The surface that the binder covered was mostly helical and rich in acidic side chains, with hydrophobic residues among them and loops alongside. It belonged to our target, a bacterial SMI1/KNR4 family protein.

The target's sequence was: MAEKLELEFEPETGAGPLDADYVNEEEEMIGWEFPPEFLEFLKKQNGGVPKKKYFPLGENTKVLERFLCLDADYEESKFGDYDIGVVWSDILDRLNDYLVPFAAVFAGDFLCFDYEDEESETVRVVLWNHDLSEDDEPHTTPVADGFEAFLKMLSDE

The starting design, a 63-residue minibinder, was: MMTDEEIEEAFQRVAKRLQKRLSLLEGKKPKPLTEEQVEKYTREIVRKIVYVDRKRAEREERQ

In silico complex, binder last:
């Protein structure tokens, strides 16, 4: 657990504690197990707006809006719109079998875990493009080889 | 807000997608589902779709 796995968050932007049964149900519903390091990250802070929110993609700088959450009480929660299952269900027609959103990026894009490569030791991170993705034809751009590698890319400028 | 017809269409579309996971035997596939899980998760997914549509409608009322 390196220091770079412990981000500072804007106050009161995270959902309540992770519910193990809900996590298991979400994994069954979606069809993939979340990376263990991602679940450990959510146990410390269940989603939210990090203070370090900039990351490079090609020649551009992208702005993370927030990490999504796993919120068993999403219908009553202030953060229900950011529940991973809610986001995934909302955009499901424009995903393939391998893409699972875990963070929102301005404006309207999502960072996703991409499970397509079974031979990788890590689950790679890609950016799903809202404007270019169509039904059954998601458009993604590679970002990082894993969740921890992605976190190391985040900066405050 | 979604109409009853839109909700029924979403239900059929989601159910059809999840039913493909009953018979996944080829290569890299998401976890297979039982028939009971298909019914359960179809309802859960549609419930989440309806939720999102409602929240959008509420946001538009505030504008």
């Amino acid at each position: 657990m390196a220091e770079k796995l412990e981000l500072e968050f804007e106050p009161e932007t995270g959902a309540g504690p992770l519910d193990a049964d809900y996590v298991n149900e979400e994994e069954e519903m979606i069809g993939w197990e979340f990376p263990p390091e991602f679940l450990e990250f959510l146990k410390k802070q269940n989603g939210g707006v990090p203070k370090k929110k900039y990351f490079p993609l090609g020649e551009n700088t992208k702005v993370l809006e927030r990490f999504l959450c796993l919120d068993a009480d999403y219908e009553e929660s202030k953060f229900g719109d950011y529940d991973i299952g809610v986001v995934w269900s909302d955009i499901l027609d424009r995903l393939n079998d391998y893409l699972v959103p875990f963070a929102a990026v301005f404006a309207g894009d999502f960072l996703c875990f991409d499970y397509e490569d079974e031979e990788s030791e890590t689950v790679r991170v890609v950016l799903w493009n809202h404007d270019l993705s169509e039904d059954d034809e998601p458009h993604t751009t590679p970002v990082a080889d894993g969740f921890e590698a992605f976190l190391k890319m985040l900066s405050d400028e | 807000m979604m109409t009853d017809e839109e909700i029924e269409e979403a239900f059929q579309r989601v159910a059809k997608r999840l039913q493909k996971r009953l018979s996944l035997l080829e290569g890299k596939k998401p976890k297979p589902l039982t028939e009971e899980q298909v019914e359960k998760y179809t309802r859960e997914i549609v419930r989440k779709i309806v939720y999102v549509d409602r929240k959008r409608a509420e946001r538009e009322e505030r504008q």

The binder met this surface with two helices and their connecting loop. Nothing here was measured in an experiment; the structures and binding effects were all computed predictions.

We began with Arg17Asn and Lys55Ala. In the binder's first helix, Arg17 had leaned on target Leu92 and hydrogen-bonded to its backbone; in the second, Lys55 had touched target Asp81. The variant was predicted to gain affinity and became the running best. Asn17 still touched Leu92, while Ala55 had no lasting partner, so the contacts did not explain the gain.

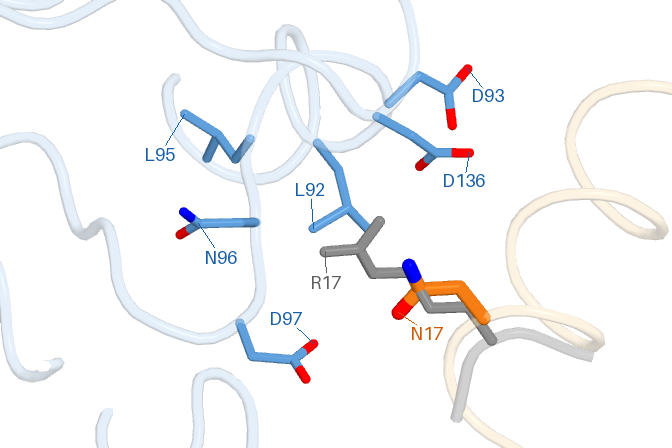
Arg17Asn near target Leu92 and Asp93, with the old side chain gray, the new one orange and target residues blue. These views use one predicted model apiece and draw its polar contacts as dashes; only those that persist from model to model count as bonds in the text.

Next came Lys28Ala and Lys48Glu. The binder's loop residue Lys28 had touched target Trp32 and Glu118, while Lys48, in the second helix, had paired with target Glu26 and lain against Tyr74, Gly85 and Val86. The modelled complex appeared far less stable than the running best. No reliable binding arrangement emerged. A carboxylate facing Glu26 was probably unwelcome, though the shortened loop side chain may also have mattered.

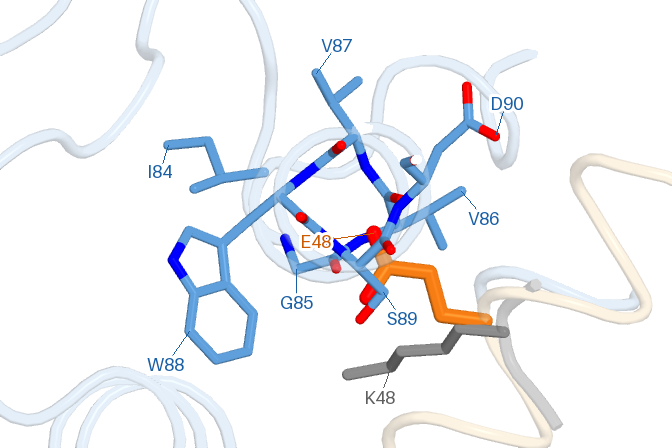
Lys48Glu, laid onto the earlier design's pose, near target Gly85, Val86 and Ser89.

Tyr41Met and Glu44Val both altered the second helix. Tyr41 had covered target Glu25, Glu28 and Met29, hydrogen-bonding to Glu28, and Glu44 had sat near the like-charged Glu25. In this model, the pair left the binder much worse at binding. Both new residues touched Met29, but the binder shifted. Losing the tyrosine plausibly outweighed any relief of repulsion.

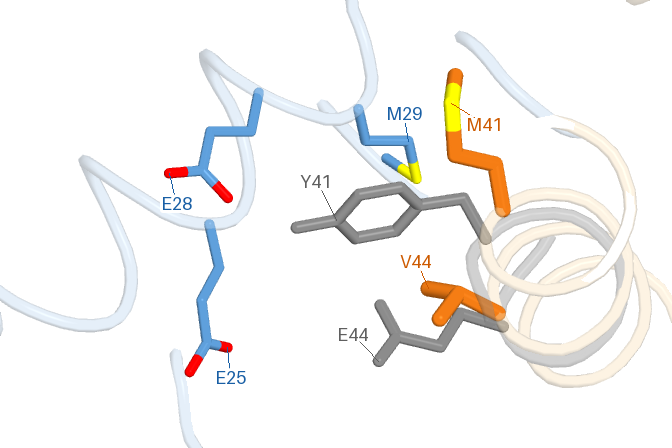
Tyr41Met and Glu44Val beside target Glu25, Glu28 and Met29.

The following step paired Tyr41Met with Lys31Val, at a loop position that had shared a backbone hydrogen bond with target Gly31. This variant was predicted to lose a great deal of affinity. The binder shifted again, Val31 lost touch with the target, and Met41 only grazed Glu28 and Met29. Both results suggested a need for the tyrosine's ring and hydroxyl, although neither isolated it.

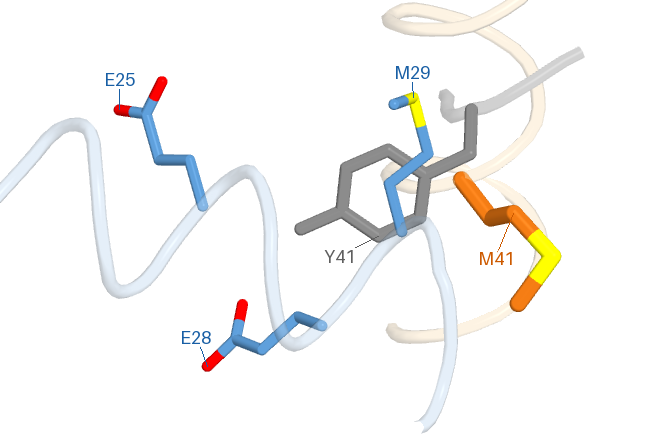
Tyr41Met beside target Glu25, Glu28 and Met29.

Arg56Tyr and Arg59Lys changed the far end of the second helix, where the arginines had formed salt bridges with target Asp90 and Asp81, respectively. The computed complex appeared about as stable as the running best, which stayed in place. Lys59 kept its bridge, while Tyr56 found no regular partner, suggesting that the Asp90 bridge was dispensable.

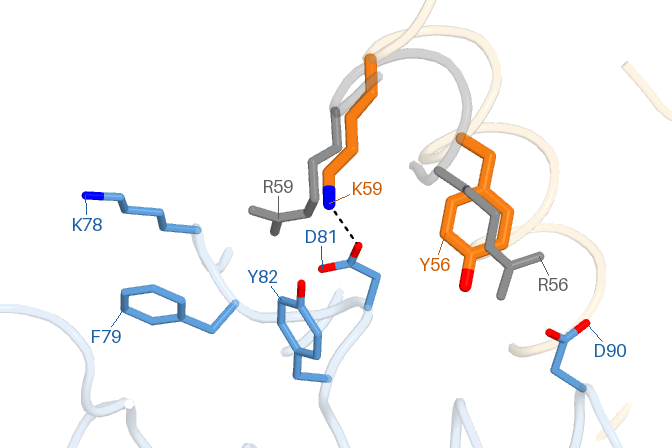
Arg59Lys and Arg56Tyr near target Asp81 and Asp90.

Then came Lys48Arg, at the position facing target Glu26, and Tyr51Phe. The binder's Tyr51 had nestled among target Tyr74, Glu75, Gly80, Asp81 and Val86, hydrogen-bonding to the backbone there. In this model, binding appeared no better or worse, and neither substitution was kept. Arg48 held Glu26 and also reached Tyr22, Met29 and Ser89. Phe51 preserved the packing, so the ring seemed to matter more than the hydroxyl.

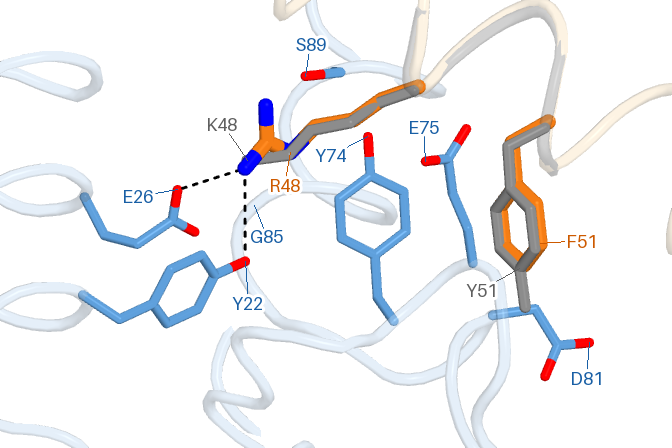
Lys48Arg and Tyr51Phe among target Tyr22, Glu26, Tyr74 and Asp81.

Asn17Arg restored the original residue beside target Leu92, while Lys28Arg changed the loop residue that had touched target Trp32 and Glu118. The variant was predicted to lose affinity. Yet Arg17 hydrogen-bonded to the backbone of Leu92, Leu95 and Asn96, and Arg28 spread onto Tyr98 and Glu116. These added contacts offered no explanation for the loss.

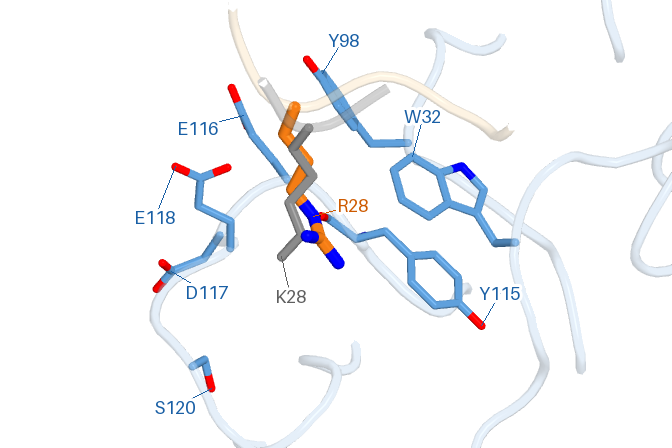
Lys28Arg near target Trp32, Tyr98 and Glu118.

We turned to Leu33Glu and Ile49Leu. In the binder's loop, Leu33 had just brushed target Glu28; in the second helix, Ile49 had rested on target Ser89. The modelled complex appeared much less stable than the running best. Leu49 still met Ser89, but Glu33 made no lasting contact, and binder Arg21 and Lys28 each lost a hydrogen bond. Adding negative charge near Glu28 may have unsettled the loop.

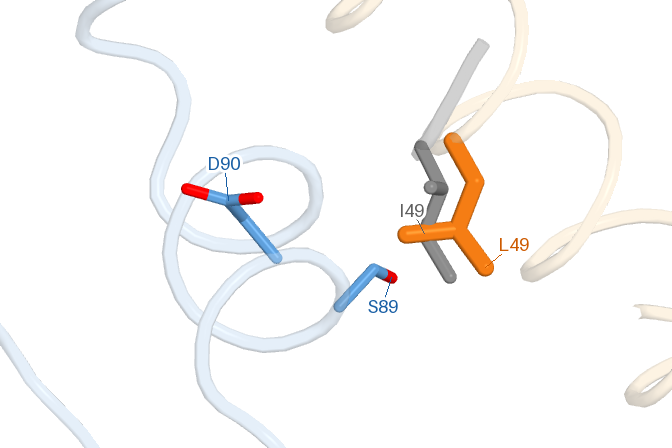
Ile49Leu beside target Ser89 and Asp90.

Another step combined Lys31Ile, at the backbone link to target Gly31, with Tyr51Phe, at the ring against target Tyr74 and Val86. In this model, the binder appeared better at binding, and both substitutions entered the running best. Ile31 kept the link and added packing on Trp32, Phe51 stayed seated, and binder Lys48 regained its starting bonds to target Tyr22 and Asp83. The extra hydrophobic contact may have helped, but the two substitutions shared the credit.

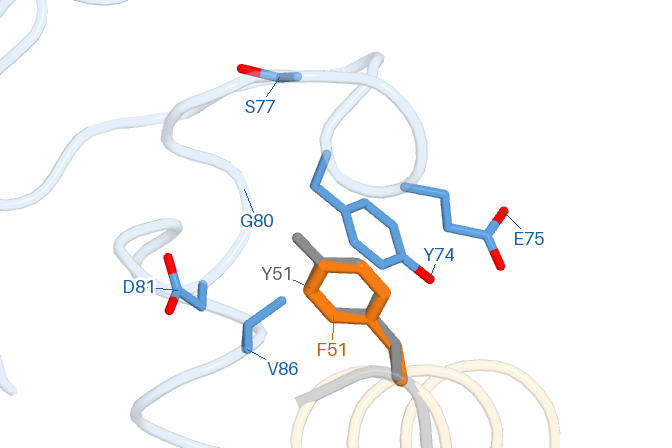
Tyr51Phe among target Tyr74, Glu75, Gly80, Asp81 and Val86.

Lys48Asn and Ile49Thr put small polar residues into the second helix. Lys48 had been bonded to target Tyr22, Glu26 and Asp83, and Ile49 had touched target Ser89. The predicted affinity fell sharply. Asn48 hydrogen-bonded to Tyr74 and Ser89, and Thr49 stayed on Ser89, but the salt bridges were gone. A short, neutral side chain apparently could not replace a long, positive one at position 48.

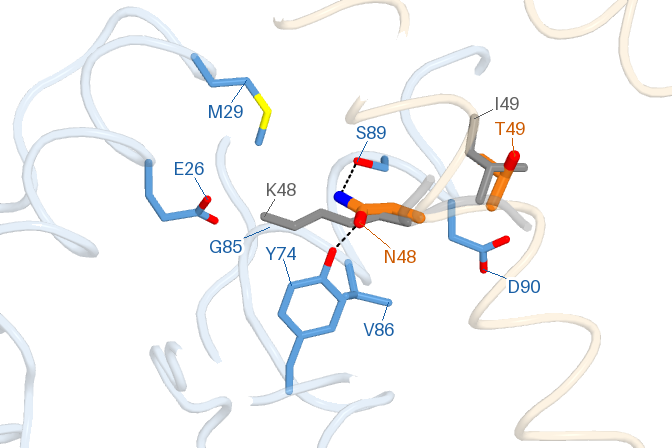
Lys48Asn and Ile49Thr near target Glu26, Tyr74 and Ser89.

Phe51Val and Arg56Lys replaced the ring lying between target Tyr74 and Val86 and the arginine paired with target Asp90. The computed complex appeared less stable than the running best. Val51 reached only Tyr74 and Glu75, and Lys56 hardly met Asp90. Since losing that bridge had been tolerated earlier, the missing ring was the likelier cause.

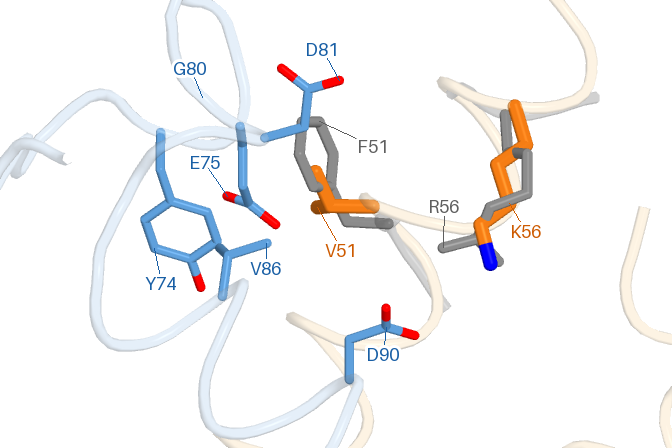
Phe51Val and Arg56Lys near target Tyr74, Glu75, Val86 and Asp90.

Arg21Met and Val52Ser changed a residue in each helix. Arg21 had hydrogen-bonded to the backbone of target Glu28 and Met29, and Val52 had packed against target Val86 and Asp90. In this model, the binder appeared far worse at binding. Met21 lay on Leu92 instead, Ser52 hydrogen-bonded to Asp90 but left Val86, and binder Ile31 came away from target Gly31. Methionine cannot donate arginine's hydrogen bonds, which may have steadied the neighboring loop.

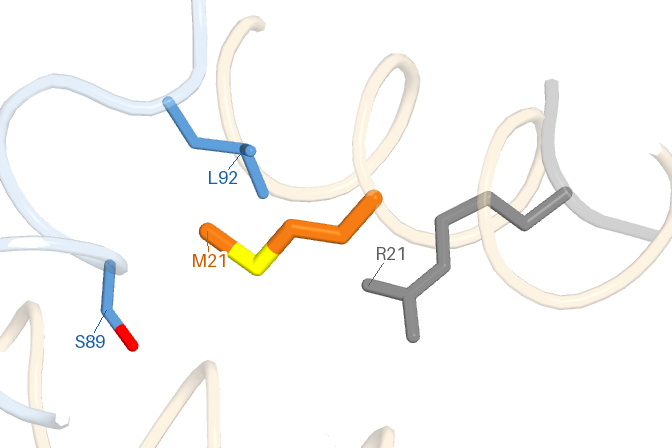
Arg21Met near target Ser89 and Leu92, with the old binder laid onto the new pose.

Lys28Arg, Pro30Glu and Ala55Arg arrived together. In the running best, Lys28 had only skimmed target Glu118, Pro30 had rested on target Trp32, and Ala55 had lacked a partner. The variant was predicted to lose much affinity. Arg28 paired with Glu118, Glu30 stayed on Trp32, and Arg55 paired with Asp81, but binder Arg21 lost its original backbone partners and Ile31 its bond to Gly31. The new salt bridges apparently did not compensate.

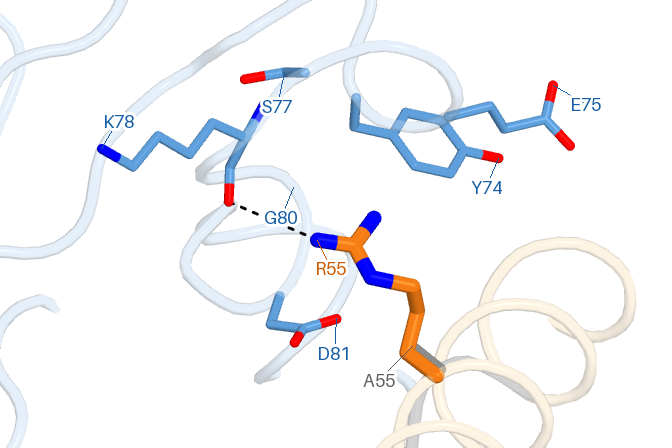
Ala55Arg near target Lys78, Gly80 and Asp81.

Arg21Gln, Ile49Leu and Phe51Val revisited the binder's contacts with the target's Glu28 and Met29 backbone, with Ser89, and with the patch around Tyr74. The modelled complex appeared far less stable than the running best. Gln21 settled on Leu92, Leu49 remained on Ser89, and Val51 lost Gly80 and Asp81. Binder Ile31 again left target Gly31, supporting the idea that Arg21 helped position the loop, though any of the substitutions could have contributed.

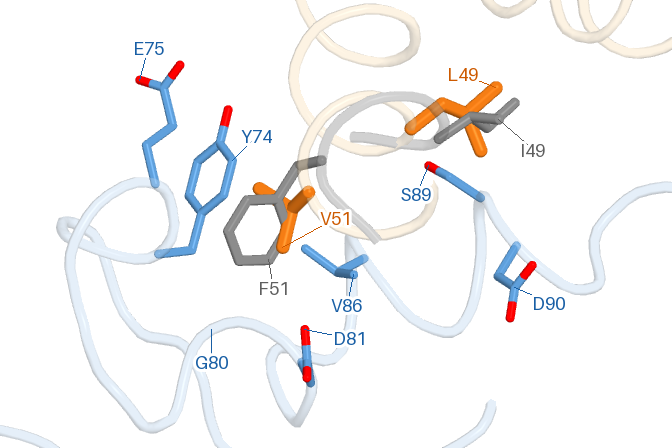
Phe51Val and Ile49Leu near target Tyr74, Val86 and Ser89.

Ile31Ser and Lys48Met replaced the residue on target Gly31 and Trp32 and the lysine bridging target Glu26 and Asp83. In this model, the binder appeared much worse at binding. It could not be placed on the target with any certainty. Methionine offered length without charge, and serine little hydrophobic surface; either shortcoming might have been responsible.

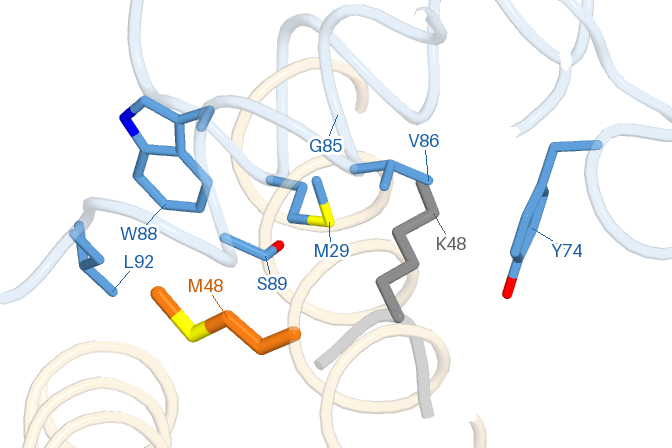
Lys48Met, laid onto the earlier design's pose, near target Met29, Tyr74 and Val86.

Then we had Ile31Tyr, Gln37Asn and Phe51Asn. Ile31 had lain on target Gly31 and Trp32, Gln37 in the second helix had hydrogen-bonded to target Glu28, and Phe51 had covered the patch around target Tyr74. The variant was predicted to lose affinity heavily. The binder shifted, with Tyr31 keeping its backbone link but leaving Trp32, Asn37 losing Glu28, and Asn51 holding only Glu75. The shorter side chains probably could not span their sites.

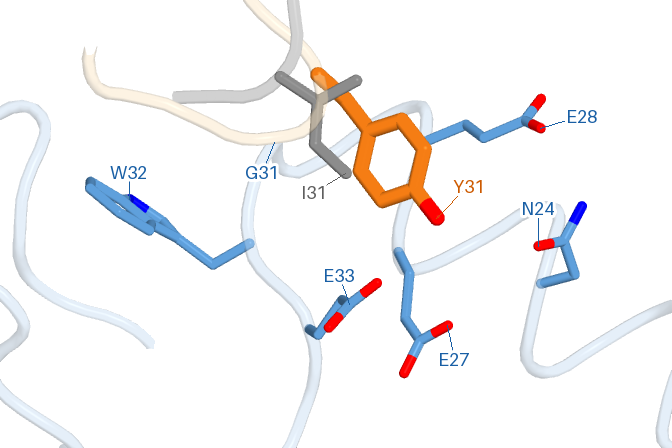
Ile31Tyr near target Glu27, Glu28, Gly31, Trp32 and Glu33.

Lys28Arg and Pro30Glu, at the loop positions beside target Glu118 and Trp32, were also combined with Lys48Arg, facing target Glu26 and Asp83. The computed complex appeared more stable than the running best, and all three were kept. Arg28 paired with Glu118, Glu30 stayed on Trp32, and binder Lys29 gained hydrogen bonds to Glu118. Arg48 gave up Asp83 but held Tyr22 and Glu26 and extended onto Met29 and Ser89. The same loop substitutions had fared poorly with Ala55Arg, and Lys48Arg had shown no gain with Tyr51Phe, so the benefit seemed to depend on the combination.

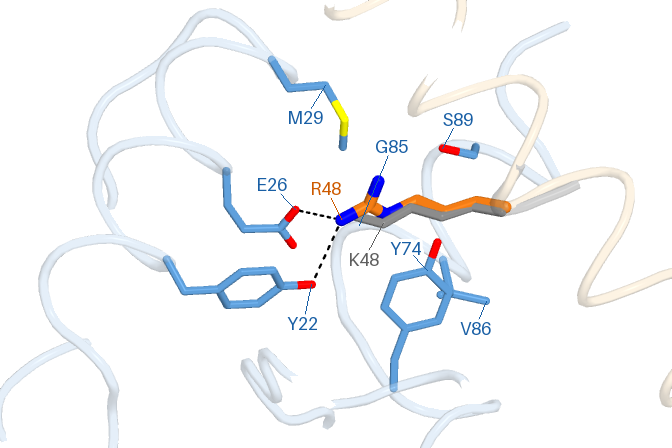
Lys48Arg among target Tyr22, Glu26, Met29, Tyr74 and Ser89.

That design was the best overall, predicted to bind far better than the start through a confidently modelled interface. It carried Arg17Asn, Lys28Arg, Pro30Glu, Lys31Ile, Lys48Arg, Tyr51Phe and Lys55Ala.

Its sequence was: MMTDEEIEEAFQRVAKNLQKRLSLLEGRKEIPLTEEQVEKYTREIVRRIVFVDRARAEREERQ

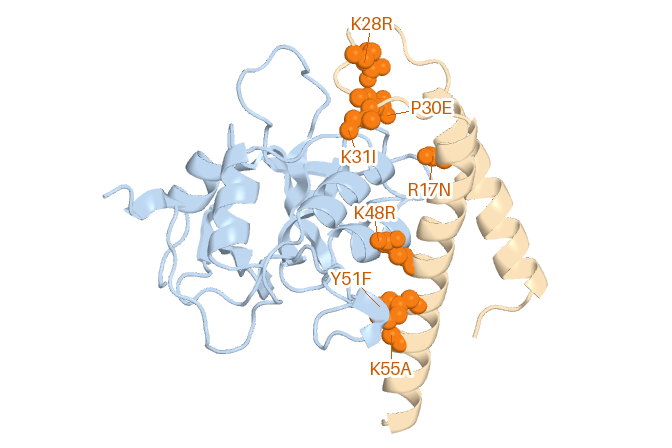
The whole final complex, with the target pale blue, the binder pale orange and side chains that differ from the start as orange spheres.

So what did this target want? Substitutions always came in groups, so each lesson was an inference. The predictions favored a long, positive side chain at binder position 48, reaching target Glu26 while lying across Tyr74 and Val86, and an aromatic ring at 51, with no need for a hydroxyl. They favored Arg21 on the target's Glu28 and Met29 backbone, Tyr41 over those same residues, and a loop holding target Gly31, Trp32 and Glu118, with isoleucine at 31. Gln37, Ile45, Ile49 and Val52 completed the best design's core contacts, while the salt bridge from position 56 seemed optional.

The predictions argued against neutral or acidic residues at 48, small residues at 51, and replacing Arg21 or Tyr41. They also cautioned against adding arginine simply because the target was acidic: variants with it at 17 or 55 made new bonds, yet were predicted to bind worse than the running best.